The target is a malectin domain-containing protein from Planctomycetota.

Target sequence: MTRLEGPPRATGPWRFYRAVNINGTPLEIDGNRWEGEDAPNYRCDGRALNSPHVSLRPPTDPQRAKMIHSFRWGRKVEVTLTHVPEGSYAVYVYVWEETNPTTFTLRLDGRVVQRDYYSGTRGQWRRLGPWTTRVRDGTIRLAARGGDANLSGIEVWQKASP

Starting binder: MSRAYRNLSEPDRERYRAVLERIARIALAEGATFRSPKELARFVRSELQRLAPDDPLAAEAYARHVDDGYFYRYFRSIFRQMVQ

Co-folded model of the target and the binder:
């Protein structure tokens, strides 16, 4: 199911791997370090925008809000992580609606993981996922395409060994 | 109409227009087209933040764009030829 709430637990089958605040600075969110735009082994296309004056719905903690407010947008926005160790990963992304509703589709490593996502009304945001992928070629690619696509952050957890 | 727009002095309006004209020239040079008012607004705001990240006028222009239809109509008139 792609509607899981909250991040995977630090114990159990998943452990935090990395997260990036797209178009943003390094941050700490829920005890995990998020990297900023200058992170190694990371790139994201699209145009940069930061809209900190828009009230988020639902409200959230200041660091998560800062991460949601900074984003990249375009007709296609793709995050690429490189030098990813071989293994299984769970991927979340943050998206939000800064102004007027739009629709876009999300693909993880080429596979549609969310078709025709409706962004909602101004201020609405979602932590989408998790979706799993098996990494063999050292990369994770997540793309939003269509309408007025945007990505605010990517959060990745690695499957722990049995 | 937003309070931010009504409070601009004439020198500030002139400076603001100069920045917007620069953005329009960038859009033309890039061959940019816009499929919707939302896409145009995002382009303008992105360029304002890139060109004038610490300028109070840029912050005011963002507030005006969100709250003031005049700003949007003005930009749309400049970019009308770019929308297919």
């Amino acid at each position: 199911m792609t509607r899981l709430e909250g991040p995977p637990r630090a114990t159990g089958p998943w452990r935090f791997y990395r997260a990036v605040n797209i178009n943003g600075t390094p941050l700490e969110i829920d005890g995990n370090r998020w990297e900023g735009e200058d992170a190694p082994n990371y790139r994201c296309d699209g145009r940069a925008l930061n809209s900190p004056h828009v009230s988020l719905r639902p409200p959230t903690d200041p660091q998560r809000a800062k991460m949601i407010h900074s984003f990249r947008w375009g007709r296609k926005v793709e995050v690429t992580l490189t030098h990813v160790p071989e293994g299984s990963y769970a991927v979340y992304v943050y998206v939000w609606e800064e102004t007027n509703p739009t629709t876009f589709t999300l693909r993880l490593d080429g596979r549609v993981v969310q078709r025709d996502y409706y962004s909602g009304t101004r201020g609405q945001w979602r932590r989408l996922g998790p979706w799993t992928t098996r990494v063999r070629d050292g990369t994770i690619r997540l793309a939003a395409r269509g309408g007025d696509a945007n990505l605010s952050g990517i959060e990745v957890w690695q499957k722990a060994s049995p | 109409m937003s309070r931010a727009y009504r409070n601009l002095s004439e020198p500030d309006r002139e400076r603001y227009r100069a920045v917007l004209e620069r953005i329009a020239r960038i859009a033309l040079a890039e061959g940019a087209t816009f499929r919707s008012p939302k896409e145009l607004a995002r382009f303008v705001r992105s360029e304002l933040q890139r060109l004038a990240p610490d300028d109070p006028l840029a912050a005011e222009a963002y507030a005006r764009h969100v709250d003031d239809g005049y700003f949007y109509r003005y930009f749309r008139s400049i970019f009308r030829q770019m929308v297919q």

All the structures and binding effects here come from computation, not from measurement.

Q: What happens to the starting binder, our first template, with lysine in place of Glu39 and leucine in place of Ser46?

A: Both sit on the binder's second helix. Glu39 forms a salt bridge with the target's Arg75 and lies near its Asp148, while Ser46 hydrogen-bonds to the target's Trp73 and Ala48 backbone. The design is predicted to bind far worse, with no reliable placement on the target. Lysine may repel Arg75, and leucine cannot make serine's side-chain hydrogen bonds, so either could be responsible.

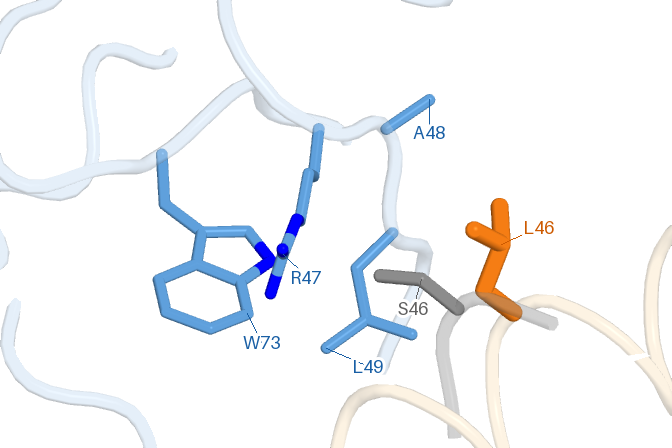
Leucine in place of Ser46 near the target's Arg47, Ala48, Leu49 and Trp73, with the old side chain gray, the new one orange and target residues blue. Only one of the repeated predictions is pictured each time, with dashes for its possible hydrogen bonds; the text goes by what most predictions agree on, which may be fewer bonds.

Q: How does arginine do in place of Tyr62?

A: This tyrosine, on the third helix, has no consistent contact with the target. Predicted binding is about the same, and the template stays. Arg62 gains a backbone hydrogen bond with the target's His53, and binder His65 settles against the target's Arg122, but the new contacts bring no clear benefit.

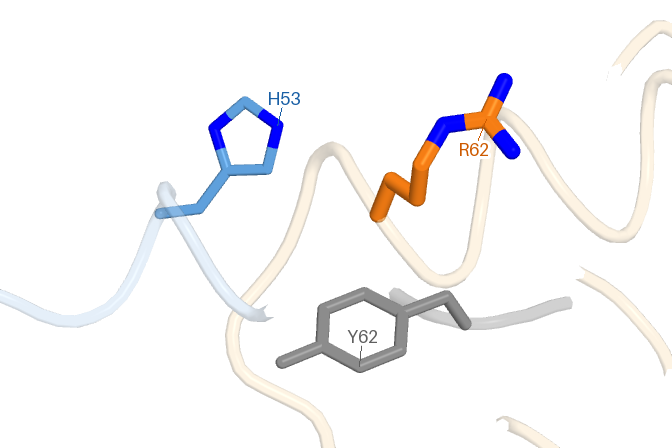
Arginine in place of Tyr62 beside the target's His53, with the old binder laid onto the new pose.

Q: What about asparagine in place of Arg35, together with aspartate in place of Glu39?

A: Arg35, in a loop, rests against the target's Arg75 despite their shared charge and hydrogen-bonds to its Gly147 backbone. Glu39 pairs with the same Arg75. This design is predicted to bind much more weakly. Asn35 loses touch with the target, and Asp39 gives up the salt bridge while staying near the target's negative Asp148. Both side chains may be too short to reach Arg75.

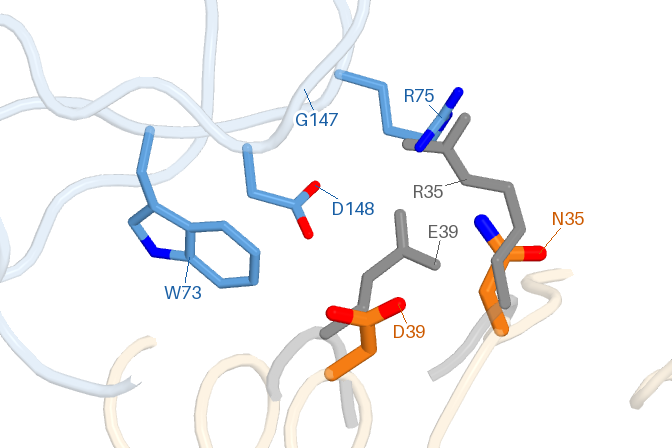
Asparagine in place of Arg35 and aspartate in place of Glu39, with the target's Trp73, Arg75, Gly147 and Asp148.

Q: And glutamate in place of Arg35, by itself?

A: This reverses the charge of a residue that touches the target's Arg75 and Gly147. The prediction hardly moves, so the template keeps arginine. Glu35 still lies against Arg75 and now forms a salt bridge with it, but the Gly147 hydrogen bond is gone. The gain and loss may cancel.

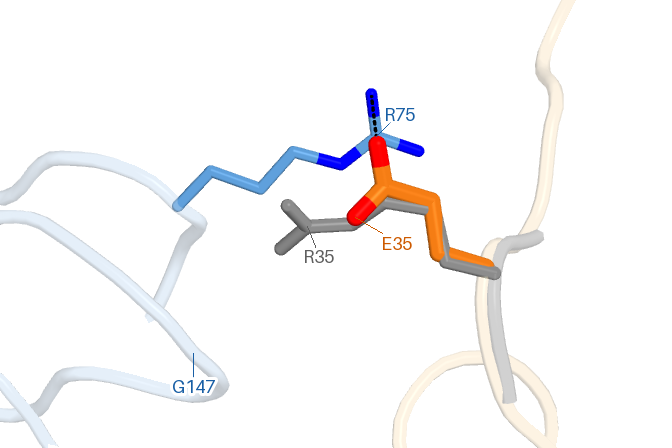
Glutamate in place of Arg35, near the target's Arg75 and Gly147.

Q: What comes of proline in place of Asn7 and tyrosine in place of Val66?

A: Both are loop residues with no lasting target contact. The design is predicted to bind better and becomes the template. Pro7 stays clear of the target, while Tyr66 lies against the target's His53. Binder Tyr62 also gains a hydrogen bond to the target's Asn50 backbone, and binder Thr33 adds one to its Arg75. The larger ring plausibly extends the interface, though proline could contribute by stiffening its loop.

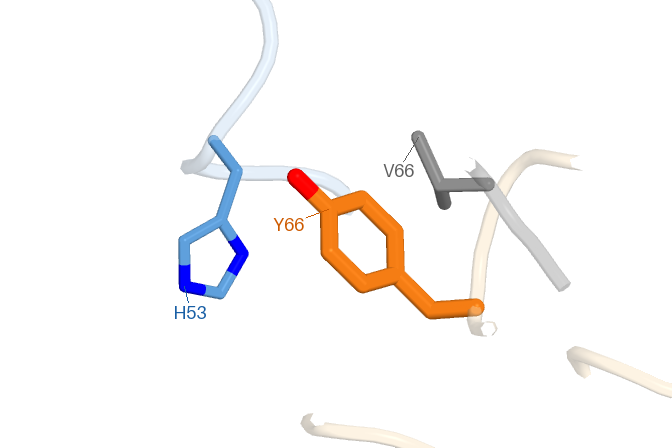
Tyrosine in place of Val66 beside the target's His53, with the old binder laid onto the new pose.

Q: How does the new template take methionine in place of Tyr62?

A: Tyr62 now hydrogen-bonds to the target's Asn50 backbone. With methionine, the binder is predicted to bind more weakly. Met62 only grazes the target's Leu49, Asn50 and His53, and binder Tyr66 picks up contacts with the target's Glu98, Thr99 and Arg122. Methionine has no hydrogen-bond donor in its side chain, which probably matters now that this position is engaged.

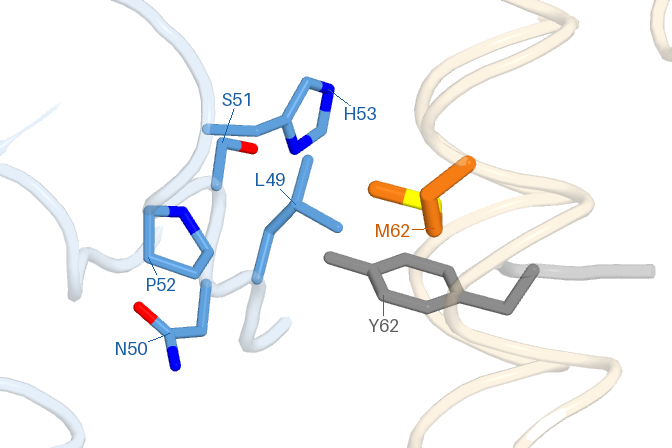
Methionine in place of Tyr62, with the target's Leu49, Asn50, Ser51, Pro52 and His53.

Q: What does arginine in place of Glu10 do?

A: Glu10 is on the first helix, away from the interface. The design is predicted to bind about as well as the template and is not kept. Arg10 makes no regular target contact either, which likely explains why reversing the charge matters so little.

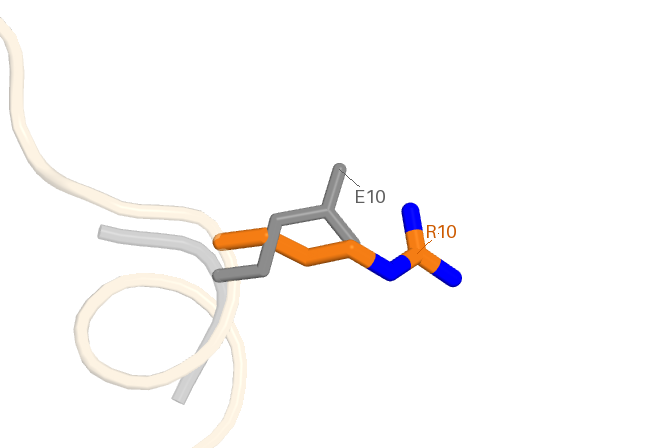
Arginine in place of Glu10, with no target residue close enough to draw.

Q: What about glutamate in place of Asp54?

A: Asp54, at the end of the second helix, makes no persistent contact with the target. The replacement is predicted to bind more tightly, giving a new template. Glu54 is also off the interface, so contacts do not explain the gain. Glutamate generally suits helices better than aspartate and might steady the fold.

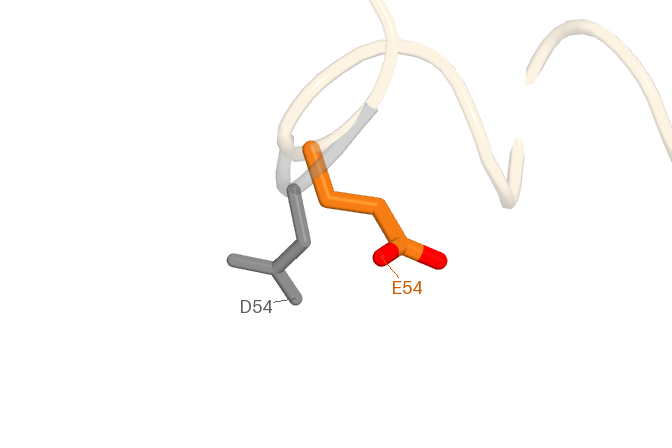
Glutamate in place of Asp54, with no target residue near enough to show.

Q: What happens with alanine in place of Ser36 and valine in place of Arg42?

A: Ser36, in a loop, only brushes the target's Asp148. Arg42, on the second helix, lies against the target's Trp73, Asp148 and Asn150, forms a salt bridge with Glu98, and hydrogen-bonds to Asn150 and the backbones of Asp148 and Ala149. The design is predicted to bind far worse, and its position on the target becomes uncertain. Valine lacks arginine's reach, charge and donors, making it the likelier cause, although the two replacements are not tested separately.

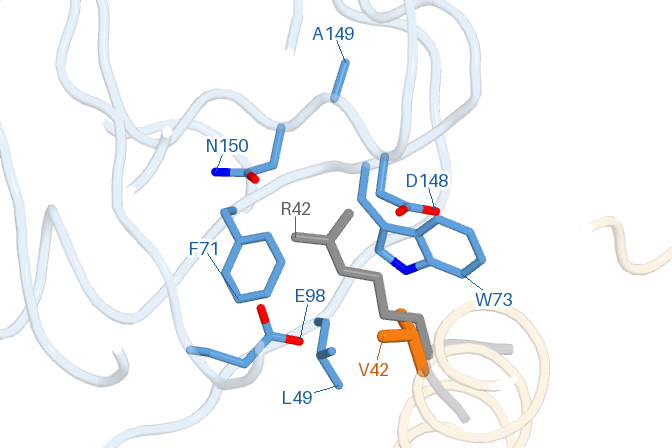
Valine in place of Arg42 near the target's Trp73, Glu98, Asp148, Ala149 and Asn150, with the variant laid onto the earlier pose.

Q: How about leucine in place of Phe43 and lysine in place of Ser46?

A: Phe43, also on the second helix, rests on the target's Arg47 and Trp73, and Ser46 hydrogen-bonds to that tryptophan and the Ala48 backbone. This pair is predicted to bind much more weakly, with no dependable bound arrangement. Leucine gives up the flat aromatic face, and lysine may be too long for serine's space. Their shares of the loss are unknown.

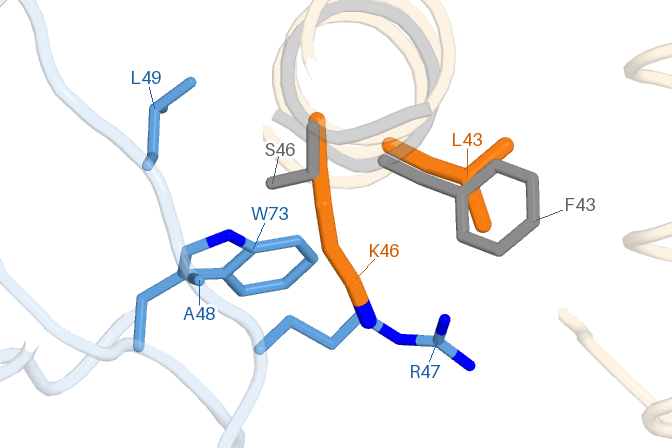
Leucine in place of Phe43 and lysine in place of Ser46 near the target's Arg47, Ala48, Leu49 and Trp73, with the variant laid onto the earlier pose.

Q: What is the effect of threonine in place of Tyr66?

A: In the current template, Tyr66 hydrogen-bonds to the target's Ser51 and lies across Ser51, His53 and Val54. The threonine design is predicted to bind far worse. Thr66 makes only glancing contact with His53. It has a hydroxyl too, but apparently lacks the length to deliver it and the surface to cover this loop.

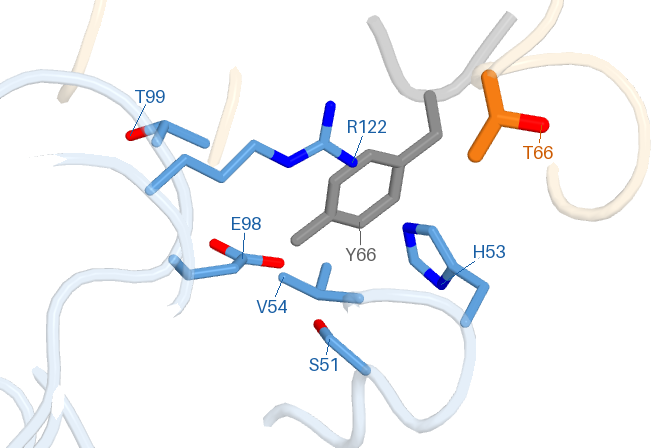
Threonine in place of Tyr66, with the target's Ser51, His53, Val54 and Arg122.

Q: What about tyrosine in place of Arg35 along with alanine in place of Tyr66?

A: Arg35 leans on the target's Arg75, while Tyr66 covers its Ser51, His53 and Val54. Together, the replacements are predicted to bind much worse. Tyr35 still lies against Arg75, but binder Thr33 loses its hydrogen bonds there, and Ala66 holds no contact with the target. Given the threonine result, losing the ring at 66 could be enough, though Tyr35 may add to the cost.

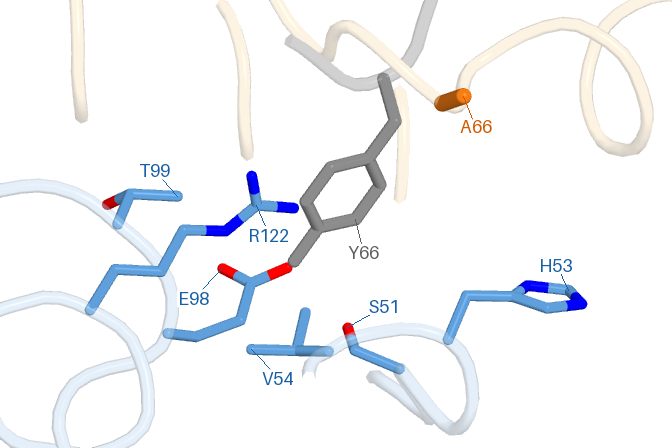
Alanine in place of Tyr66, with the target's Ser51, His53, Val54 and Arg122.

Q: How do glutamine in place of Thr33 and leucine in place of Tyr62 fare?

A: Thr33, in a loop, holds the target's Arg75 through backbone and side-chain hydrogen bonds. Tyr62 hydrogen-bonds to the target's Ser51 and Asn50 backbone. The design is predicted to bind worse. Gln33 keeps only the backbone bond, and Leu62 falls out of contact. The result echoes methionine at 62, though polar contacts are lost at both positions and either could matter.

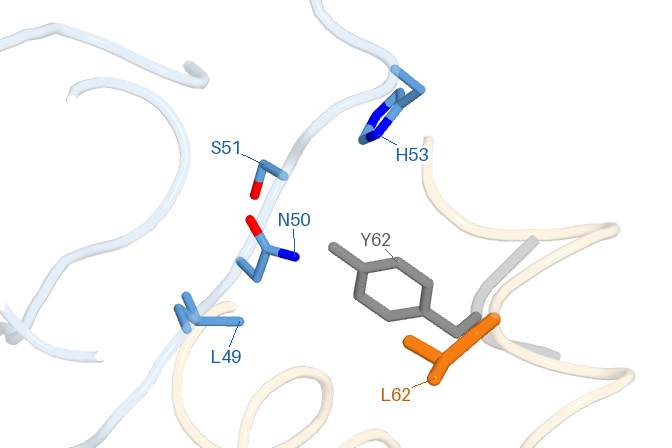
Leucine in place of Tyr62, near the target's Leu49, Asn50, Ser51 and His53.

Q: What does asparagine do in place of Tyr66?

A: The tyrosine spans the target's Ser51, His53 and Val54, with a hydrogen bond to Ser51. With asparagine, the binder is predicted to bind far more weakly. Asn66 touches His53 but misses the rest, again suggesting that a short polar group cannot stand in for the ring.

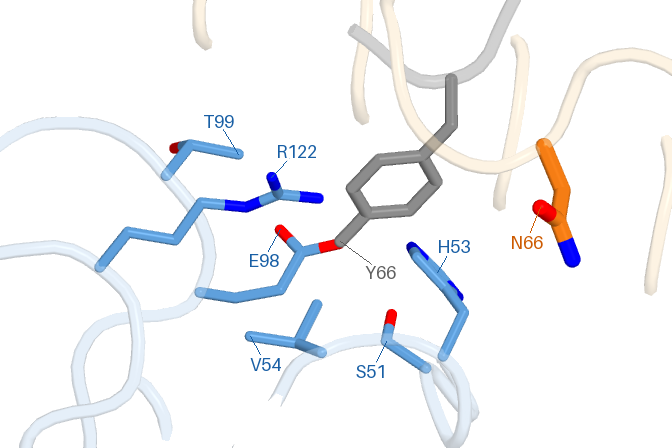
Asparagine in place of Tyr66, with the target's Ser51, His53, Val54 and Arg122.

Q: And aspartate in place of Phe43?

A: The phenylalanine ring sits against the target's Arg47 and Trp73. This design is predicted to bind far worse and finds no convincing position on the target. Although a negative charge might seem to suit Arg47, the spot probably needs a broad nonpolar face, and burying a carboxylate beside tryptophan is costly.

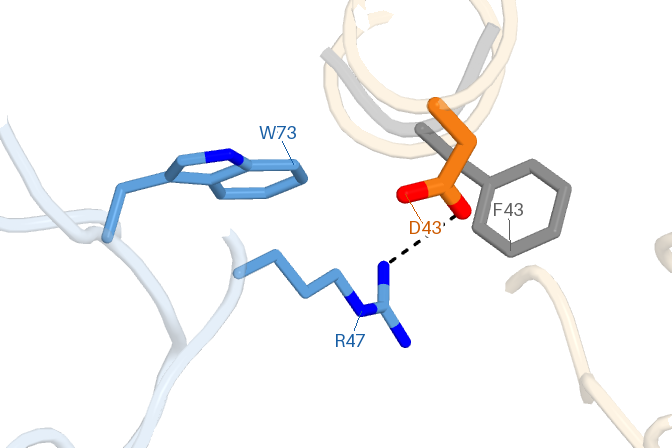
Aspartate in place of Phe43, beside the target's Arg47 and Trp73.

Q: What happens with valine in place of Ser46?

A: Ser46 hydrogen-bonds to the target's Trp73 and Ala48 backbone. Valine is predicted to bind much more weakly. It touches the target's Leu49 but makes neither bond, and binder Glu30 and Thr33 lose their links to the target's Arg47 and Arg75, respectively. Together with the leucine and lysine designs, this suggests a tight spot that needs a small hydroxyl-bearing side chain.

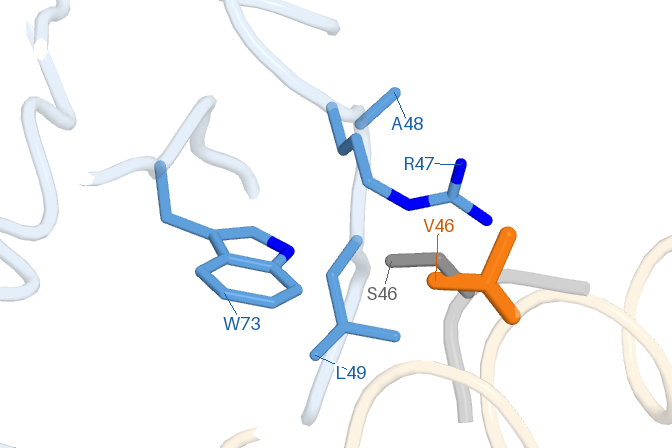
Valine in place of Ser46, with the target's Arg47, Ala48, Leu49 and Trp73.

Q: What about aspartate in place of Glu30 and phenylalanine in place of Tyr66?

A: Glu30, on the first helix, forms a salt bridge with the target's Arg47, and Tyr66 hydrogen-bonds to Ser51 as it covers that target loop. The combination is predicted to bind worse. Asp30 preserves the salt bridge, but Phe66 no longer stays on the target. Tyrosine's hydroxyl may be what anchors the ring, though a cost from the shorter acid cannot be excluded.

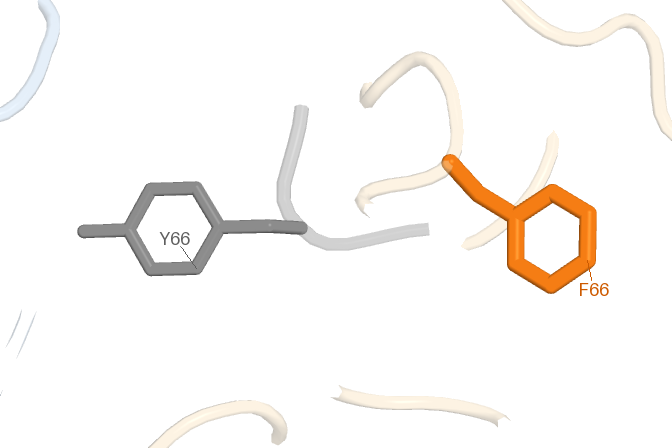
Phenylalanine in place of Tyr66, with the old binder laid onto the new pose and no target residue close enough to draw.

Q: How does arginine do in place of Lys38?

A: Lys38, on the second helix, forms a salt bridge with the target's Glu97, hydrogen-bonds to its Asn100 backbone and touches Asp148. The arginine design is predicted to bind more weakly. Yet Arg38 keeps the Glu97 and Asn100 bonds, adds a salt bridge and hydrogen bond with Asp148, and lies against Asn100 and Thr102. These contacts do not account for the loss; perhaps the bulkier tip fits with some strain.

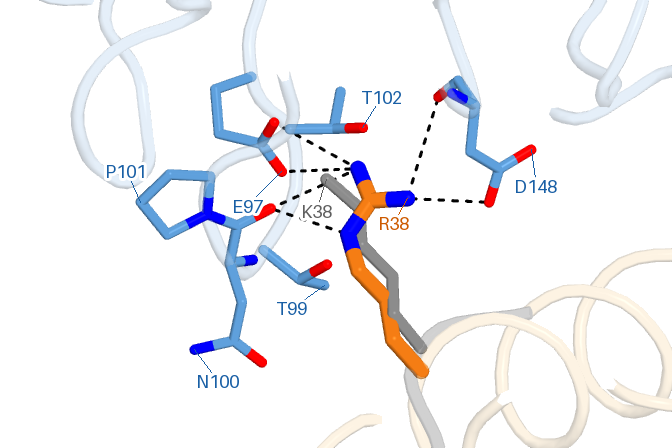
Arginine in place of Lys38, with the target's Glu97, Asn100, Thr102 and Asp148.

The best design overall carries proline in place of Asn7, glutamate in place of Asp54 and tyrosine in place of Val66. It is predicted to bind far better than the starting binder, with a confidently modelled interface.

Final binder: MSRAYRPLSEPDRERYRAVLERIARIALAEGATFRSPKELARFVRSELQRLAPEDPLAAEAYARHYDDGYFYRYFRSIFRQMVQ

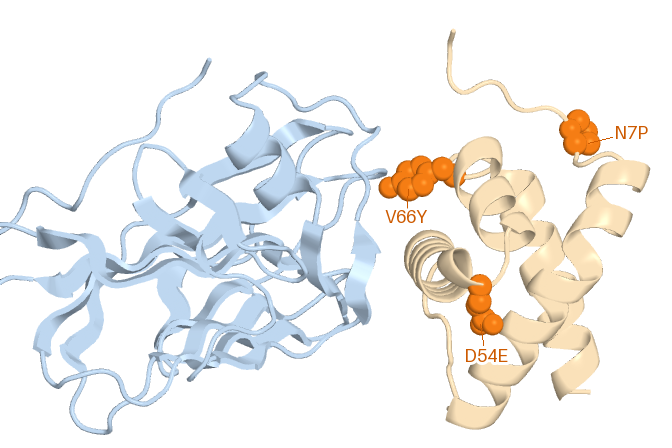
The whole final complex, with the target pale blue, the binder pale orange and the side chains that differ from the start as orange spheres.

For this target, the predictions favor a binder whose second helix carries the interface. They favor a small hydroxyl at 46 for the target's Ala48 and Trp73, an aromatic face at 43 against its Arg47 and Trp73, and lysine over arginine at 38 for its Glu97. Arginine at 42, reaching the target's Glu98 and Asp148 to Asn150, and glutamate at 39, paired with its Arg75, also look important, though each is replaced only alongside another residue. Binder Glu30 and Glu47 meet the target's Arg47, and binder Thr33 holds its Arg75.

Along the target's stretch from Asn50 to Val54, the predictions favor tyrosines at binder positions 62 and 66, where hydroxyls can hydrogen-bond and the ring at 66 can cover the loop. Away from the interface, they prefer glutamate to aspartate at 54. Position 35 accepts arginine or glutamate, and position 10 seems indifferent to charge. The choices to avoid are larger side chains at 46, an acid at 43, short residues at 66 and nonpolar substitutes at 62. Extra contacts alone are no guarantee of tighter predicted binding.